Biochemist: The target is limonene-1,2-epoxide hydrolase from Actinomycetes.

Its sequence: MGIRQEAPVRELLRLFDEGDFVGNMDRLLAQFTEDATYQMSVPGREALRGRELIAKELARQAGDYSDCVCEILTVVSDDRHVVTERIDHVTMLHDGTRVSNPLLAIFEVNDDGRIVAWREYWDALSLSHRMGVDPGTMLGLMGLETA

The starting minibinder: HSPFQRHLLRVAATFGLQQGERYGDKDPKKYIENVGEFREKLGEILYDVMLDAKAARARLAAAGKPNSPELDAELKKVDDKAMKNMDELLAEFS

Backbone model:
């Protein structure tokens, strides 16, 4: 299957587990092409395009949580795509709460072994329940505003 | 955790405890608003650290001093400034 395509994805997830996004930013960004896209939730806000916007978002995430554990359940790949089924465990910085989010992520990886696109699918209702957040508020955070 | 990372964790935890005590069950909407604002501003500080560190590395490399005590001193200044900005940010919510 696509073992070469899996390498940048596994390194990205390892860097998330390592933490210190600010200190590791060059290593994080090296996994992406210059015009790569990152979409934190699907459906949701449009994907961030480019290393500069991705870096800004990862820096913001460094202020949101710590002690990330990307628990990989399943990895499937072909010549261009990597799909990871995971449970991501984080400690929220503002209240110390440990939160676990099951998710599925798809990555498009080019022939040079760099991530071209990254998007994540997860259950907003389940996560809002685990976080104690109103579902309407969660929809707003995802860019899916209700009337 | 590095001294910078420990400071970040301490500032965020202090913010969370303070806001939880002040607004938690009493004004949940204000609590959520303040957490959102804090996260956004903290993220800007962290992004600036990345930019400043990158600039310092490029400047010292161009001067023929990559991986030098001079670079180490510049990176410490970047971290110290960011930690001061985090303390000032925390104080805005006091």
């Amino acid at each position: 299957m696509g073992i070469r395509q899996e390498a940048p994805v596994r390194e990205l997830l390892r860097l998330f587990d390592e933490g210190d996004f600010v200190g590791n930013m060059d290593r994080l960004l090296a996994q992406f092409t210059e015009d790569a896209t990152y979409q934190m939730s699907v459906p949701g806000r449009e994907a961030l395009r480019g290393r500069e916007l991705i870096a800004k978002e990862l820096a913001r995430q460094a202020g949101d949580y710590s002690d990330c554990v990307c628990e990989i359940l399943t990895v499937v790949s072909d010549d261009r795509h990597v799909v990871t089924e995971r449970i991501d465990h984080v400690t929220m910085l503002h209240d110390g709460t440990r939160v676990s989010n099951p998710l599925l992520a798809i990555f498009e990886v080019n022939d040079d072994g760099r991530i071209v696109a990254w998007r994540e699918y997860w259950d907003a209702l389940s996560l809002s329940h685990r976080m104690g957040v109103d579902p309407g508020t969660m929809l707003g955070l995802m860019g899916l505003e209700t009337a | 955790h590095s001294p910078f990372q420990r400071h970040l964790l301490r500032v965020a935890a202090t913010f969370g405890l303070q806001q939880g005590e002040r607004y938690g069950d009493k004004d949940p909407k204000k609590y959520i608003e303040n957490v959102g604002e804090f996260r956004e501003k903290l993220g800007e500080i962290l992004y600036d650290v990345m930019l400043d560190a990158k600039a310092a590395r490029a400047r010292l490399a161009a001067a023929g001093k990559p991986n030098s005590p001079e670079l180490d001193a510049e990176l410490k200044k970047v971290d110290d400034k960011a930690m001061k900005n985090m303390d000032e940010l925390l104080a805005e919510f006091s």

Structural biologist: All the structures and binding effects here come from computation rather than measurement.

Biochemist: Suppose the first step puts Gly43→Ile into the binder. Is that an upgrade for binding?

Structural biologist: No, it's predicted to be a large downgrade. Gly43, on the binder's second helix, just grazes the target's Ala59 and Arg60. With isoleucine, no reliable bound arrangement emerges. Glycine probably lets the helices approach more closely than a bulky, branched side chain allows.

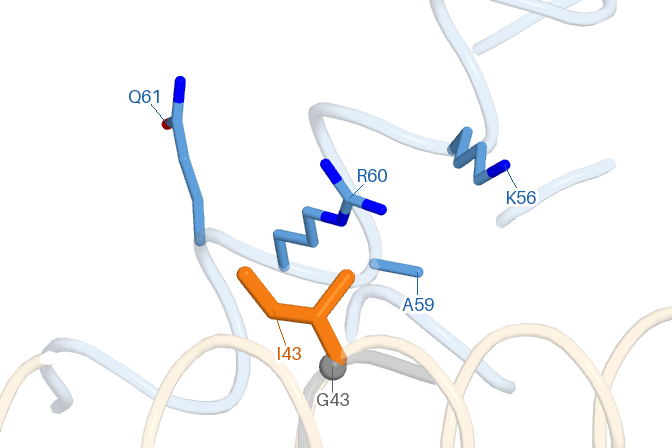
Gly43→Ile overlaid near target Lys56, Ala59, Arg60 and Gln61, with the old residue gray, the new one orange and the target's residues blue. Only one of the repeated predictions is pictured each time, with dashes for its possible hydrogen bonds; only those that persist from model to model count as bonds in the text.

Biochemist: Does Ala12→Val weaken the interaction?

Structural biologist: No, the modelled interaction tightens. On the binder's first helix, alanine rests against target Leu93, while valine also reaches His94, so its extra methyl groups may fill a small gap. Elsewhere, binder Lys54 gains a salt bridge to target Asp26, and some packing along the second helix shifts. Val12 joins the working design.

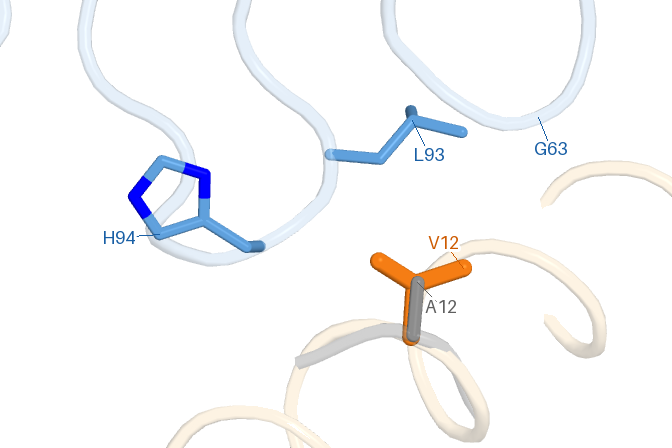
Ala12→Val overlaid beside target Gly63, Leu93 and His94.

Biochemist: Is binding impaired by Arg39→Gln?

Structural biologist: Yes, predicted binding is impaired. Arg39, on the binder's second helix, forms a salt bridge with target Asp64 and leans on Leu141, though it lies near the target's positive Arg60. Glutamine offers only a hydrogen bond to Asp64. Losing the charge pair and packing apparently costs more than easing the repulsion gains, so arginine stays.

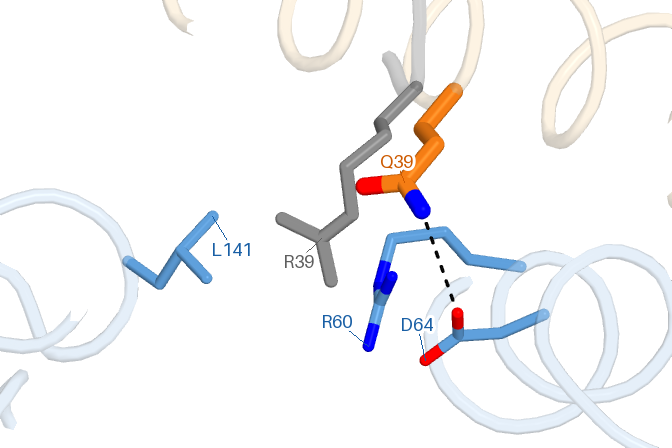
Arg39→Gln with target Arg60, Asp64 and Leu141.

Biochemist: If we swap in Gln5→Thr, does the binder hold onto the target any differently?

Structural biologist: Yes, it's expected to lose much of its hold. Gln5, early in the binder's first helix, only brushes target Ser66 and Leu93, yet the threonine variant can't be placed with confidence. Such light contacts don't explain that. Threonine's poorer fit to helices may contribute.

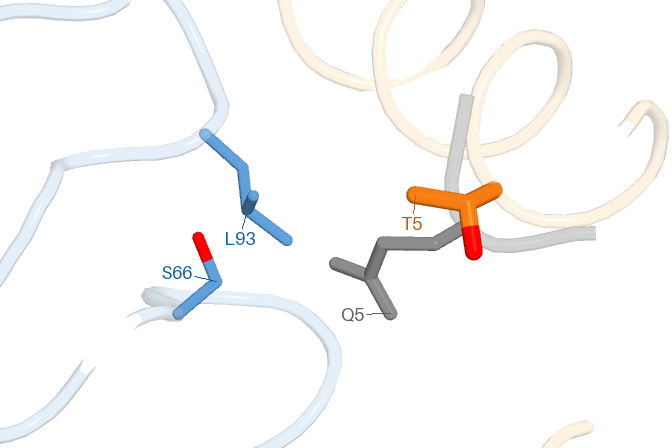
Gln5→Thr near target Ser66 and Leu93.

Biochemist: Explain how Val12→Leu changes binding.

Structural biologist: It sharply erodes predicted binding. The binder's valine nestles against target Leu93 and His94, whereas leucine yields no convincing complex. Since valine also beats alanine, I infer a snug space that alanine underfills and leucine overfills. The working design keeps Val12.

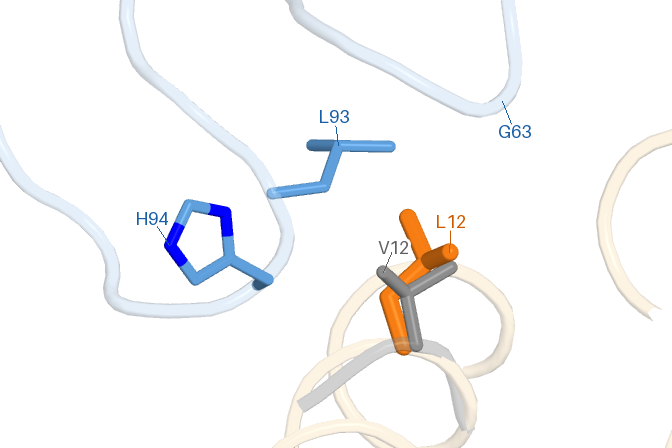
Val12→Leu overlaid next to target Gly63, Leu93 and His94.

Biochemist: Arg39→Met: keep or toss, binding-wise?

Structural biologist: Toss; computed binding worsens greatly. Methionine is long and flexible like arginine, but can't replace the salt bridge to target Asp64, and the binder's placement becomes uncertain. Arginine ahead of glutamine, and glutamine ahead of methionine, suggests that this carboxylate prefers a positive partner, with a neutral hydrogen bond donor as a partial substitute.

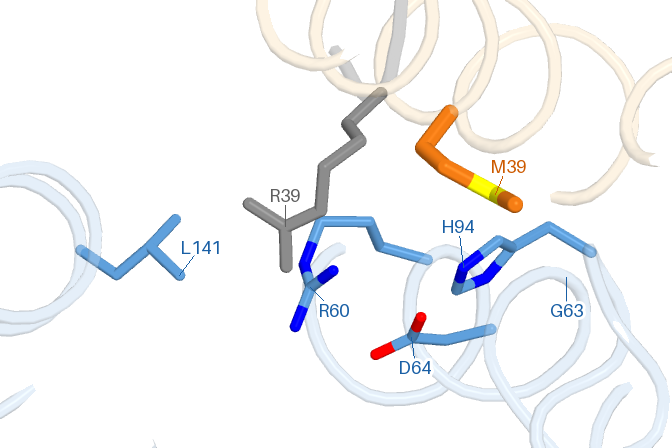
Arg39→Met among target Arg60, Gly63, Asp64, His94 and Leu141.

Biochemist: Suppose someone swaps in Leu42→Met. Would that be an upgrade?

Structural biologist: No, the prediction is more of a wash. From the binder's second helix, both side chains merely skim target Gly63. They are hydrophobic and similar in size, so a glancing contact probably can't tell them apart. Leucine stays.

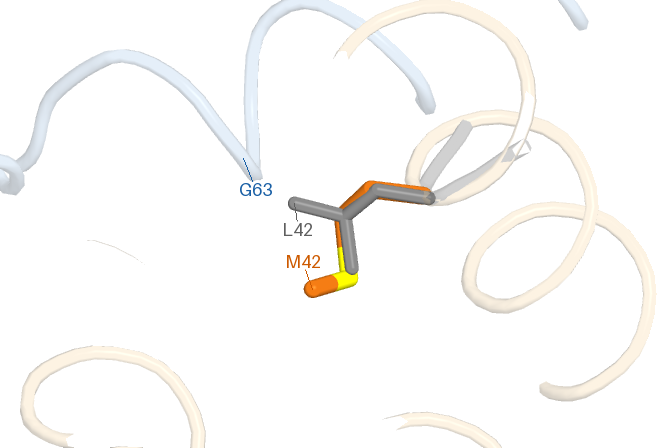
Leu42→Met beside target Gly63.

Biochemist: Does Lys29→Tyr weaken the interaction between binder and target?

Structural biologist: Yes, it weakens the modelled interaction severely. Lys29, on the binder's second helix, has no lasting contact with the target, yet with tyrosine there is no dependable binding mode. The contacts leave this result unexplained.

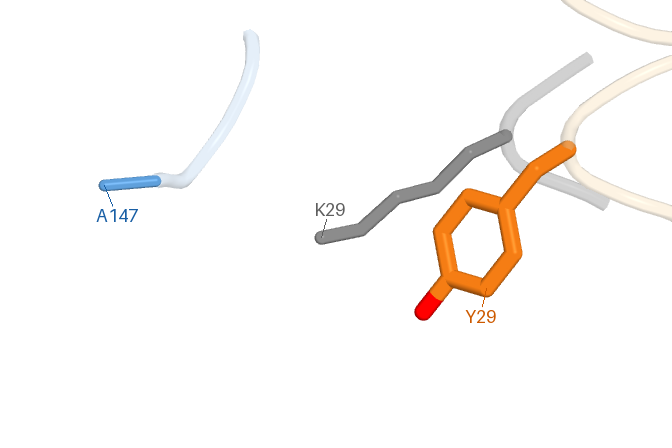
Lys29→Tyr shown with target Ala147.

Biochemist: Is binding impaired by Leu46→Val?

Structural biologist: Yes, badly, according to the prediction. Leu46, on the binder's second helix, lies against target Ala59 and Ala62, and the valine variant has no well-defined docking position. Those small alanines likely need a partner that reaches toward them. Valine is shorter, and also less comfortable in a helix.

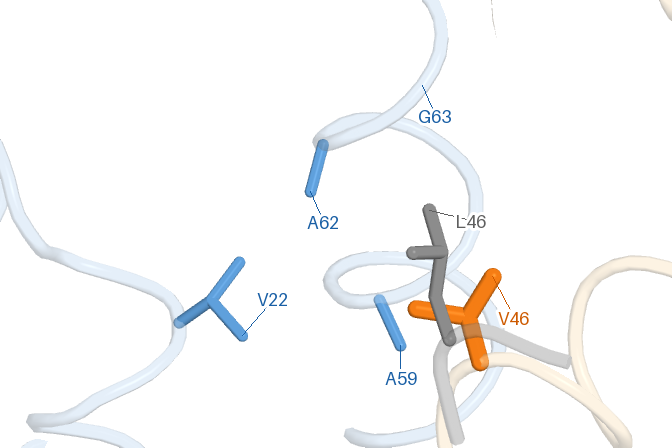
Leu46→Val with target Val22, Ala59, Ala62 and Gly63.

Biochemist: With Gly36→Arg, does the binder hold on any differently?

Structural biologist: Yes, it's predicted to hold on better. Gly36, on the binder's second helix, makes no consistent contact. Arginine stretches out to hydrogen bond with the backbone of target Gly140 and lies along Leu141, which suits a side chain with a polar tip and a hydrocarbon stem. Binder Ile32 also gains packing against both residues, and binder Leu42 settles onto target Gly63. Arg36 joins Val12 in the working design.

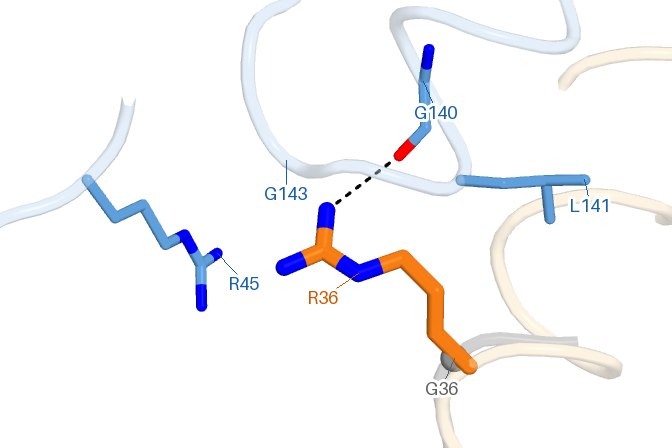
Gly36→Arg near target Arg45, Gly140, Leu141 and Gly143.

Biochemist: Briefly, what does Lys54→Arg do to binding?

Structural biologist: It leaves computed binding about as it is. Either residue, from the binder's second helix, makes a salt bridge with target Asp26. The shared positive charge seems to do the same job in both shapes, and lysine is retained.

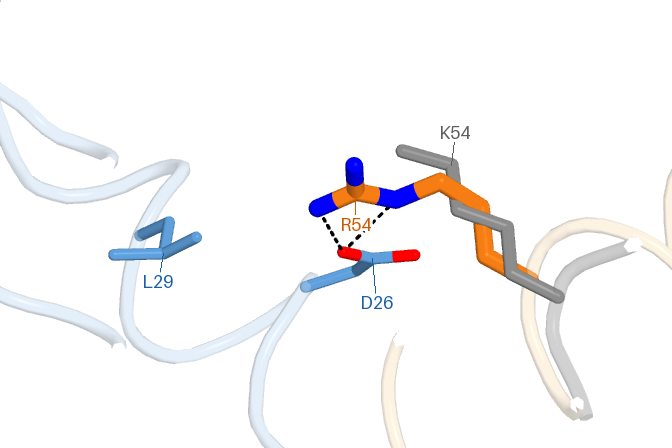
Lys54→Arg beside target Asp26 and Leu29.

Biochemist: Leu46→Phe: keep or toss?

Structural biologist: Toss; predicted binding is far worse. Leucine's fit against target Ala59 and Ala62 gives way to a complex too uncertain to interpret. The rigid ring may be too bulky there. With the smaller valine also faring poorly, this spot appears to select for size and shape as well as hydrophobicity.

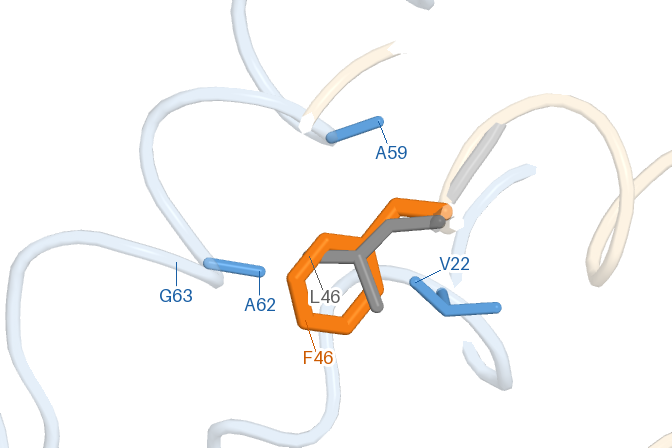
Leu46→Phe overlaid among target Val22, Ala59, Ala62 and Gly63.

Biochemist: Suppose the next step is Met50→Tyr. Is that an upgrade?

Structural biologist: Yes, a large predicted upgrade. Met50, on the binder's second helix, touches target Val22 and Met25. Tyrosine gives up Val22 but keeps Met25, and both presses against target Asp26 and hydrogen bonds to it. A ring tipped with a hydroxyl plausibly suits this patch, where a greasy side chain adjoins an acidic one. Tyr50 is carried forward.

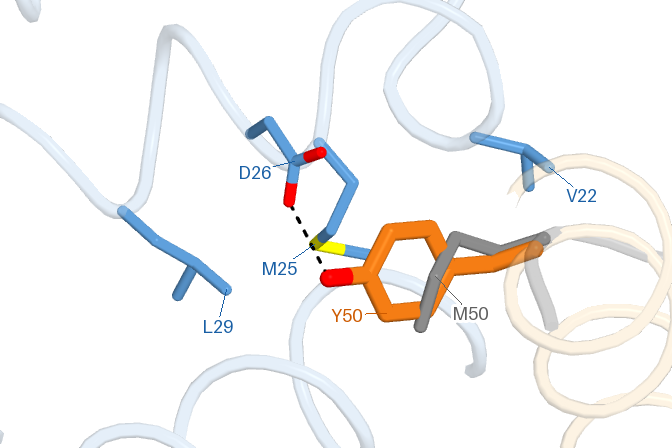
Met50→Tyr with target Val22, Met25, Asp26 and Leu29.

Biochemist: Does Leu9→Tyr weaken the interaction?

Structural biologist: No, the modelled interaction is essentially unaffected. Leu9, on the binder's first helix, rests on target Leu93. Tyrosine preserves that contact and adds target Ser66, but the extra touch brings no clear benefit. The working design keeps leucine.

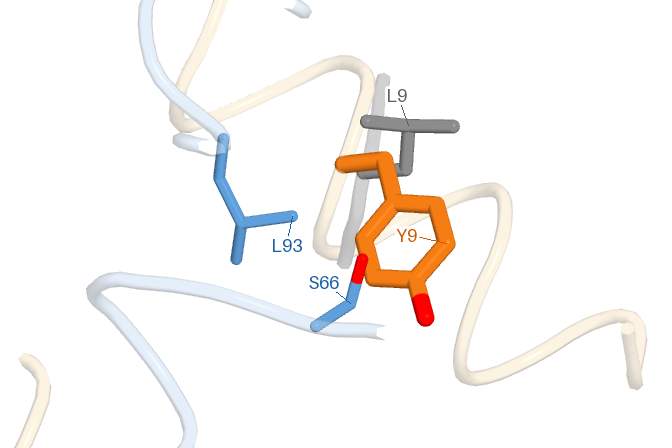
Leu9→Tyr next to target Ser66 and Leu93.

Biochemist: Is binding impaired by Gly43→Arg?

Structural biologist: Yes, it's expected to be heavily impaired. Where glycine hardly meets the target, arginine presses against its Lys56, Ala59 and Arg60, bringing positive charge close to Lys56. Binder Ile32 loses its packing on target Gly140 and Leu141, and binder Val35 also loses Leu141. Repulsion may contribute, but uncharged isoleucine does poorly here too, so crowding is the likelier common cause. Glycine stays.

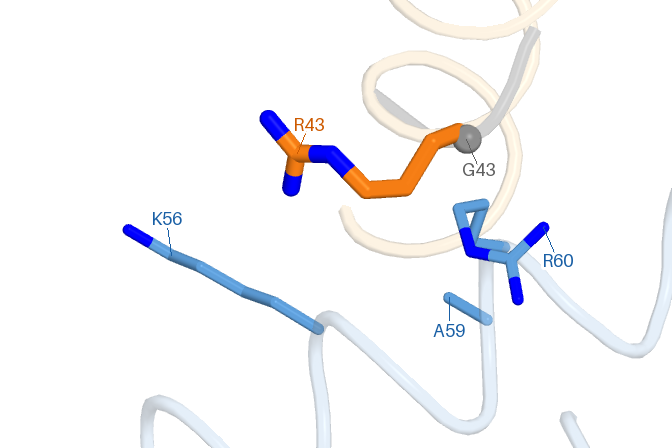
Gly43→Arg beside target Lys56, Ala59 and Arg60.

Biochemist: Which design ranks best overall?

Structural biologist: The one carrying Ala12→Val + Gly36→Arg + Met50→Tyr. It is predicted to bind far better than the start, and its interface is modelled with confidence.

Its sequence: HSPFQRHLLRVVATFGLQQGERYGDKDPKKYIENVREFREKLGEILYDVYLDAKAARARLAAAGKPNSPELDAELKKVDDKAMKNMDELLAEFS

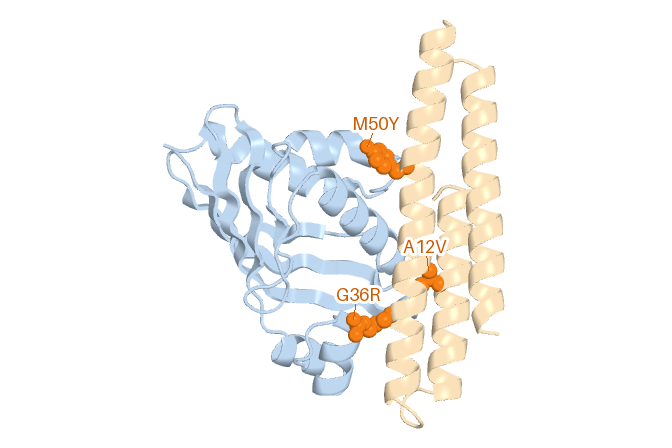
The whole final complex, with the target pale blue, the binder pale orange, and the binder's Val12, Arg36 and Tyr50 side chains as orange spheres.

Biochemist: So what does this target want from a binder?

Structural biologist: The predictions favor an interface carried mainly by the binder's second helix. At one end, binder Ile32, Val35 and Arg36 gather around target Leu141, with the arginine also bonding to the backbone of target Gly140. In the middle, they favor a positive Arg39 for target Asp64, a tiny Gly43 where the helices meet, and Leu46 against target Ala59 and Ala62.

Farther along, binder Tyr47 covers target Ala55 and Lys56, and binder Val49 meets target Val22, though no step tests those two positions. Target Asp26 is well served by the ring and hydroxyl of binder Tyr50, together with lysine or arginine at 54. The first helix adds a hydrophobic patch over target Leu93 through binder Leu8, Leu9 and Val12, with tyrosine tolerated at 9.

In the binder, the predictions argue against bulk at 43, a neutral residue at 39, and going either smaller or larger than valine at 12 or leucine at 46. They also disfavor threonine at 5 and tyrosine at 29, so a position with little or no target contact isn't necessarily free to change.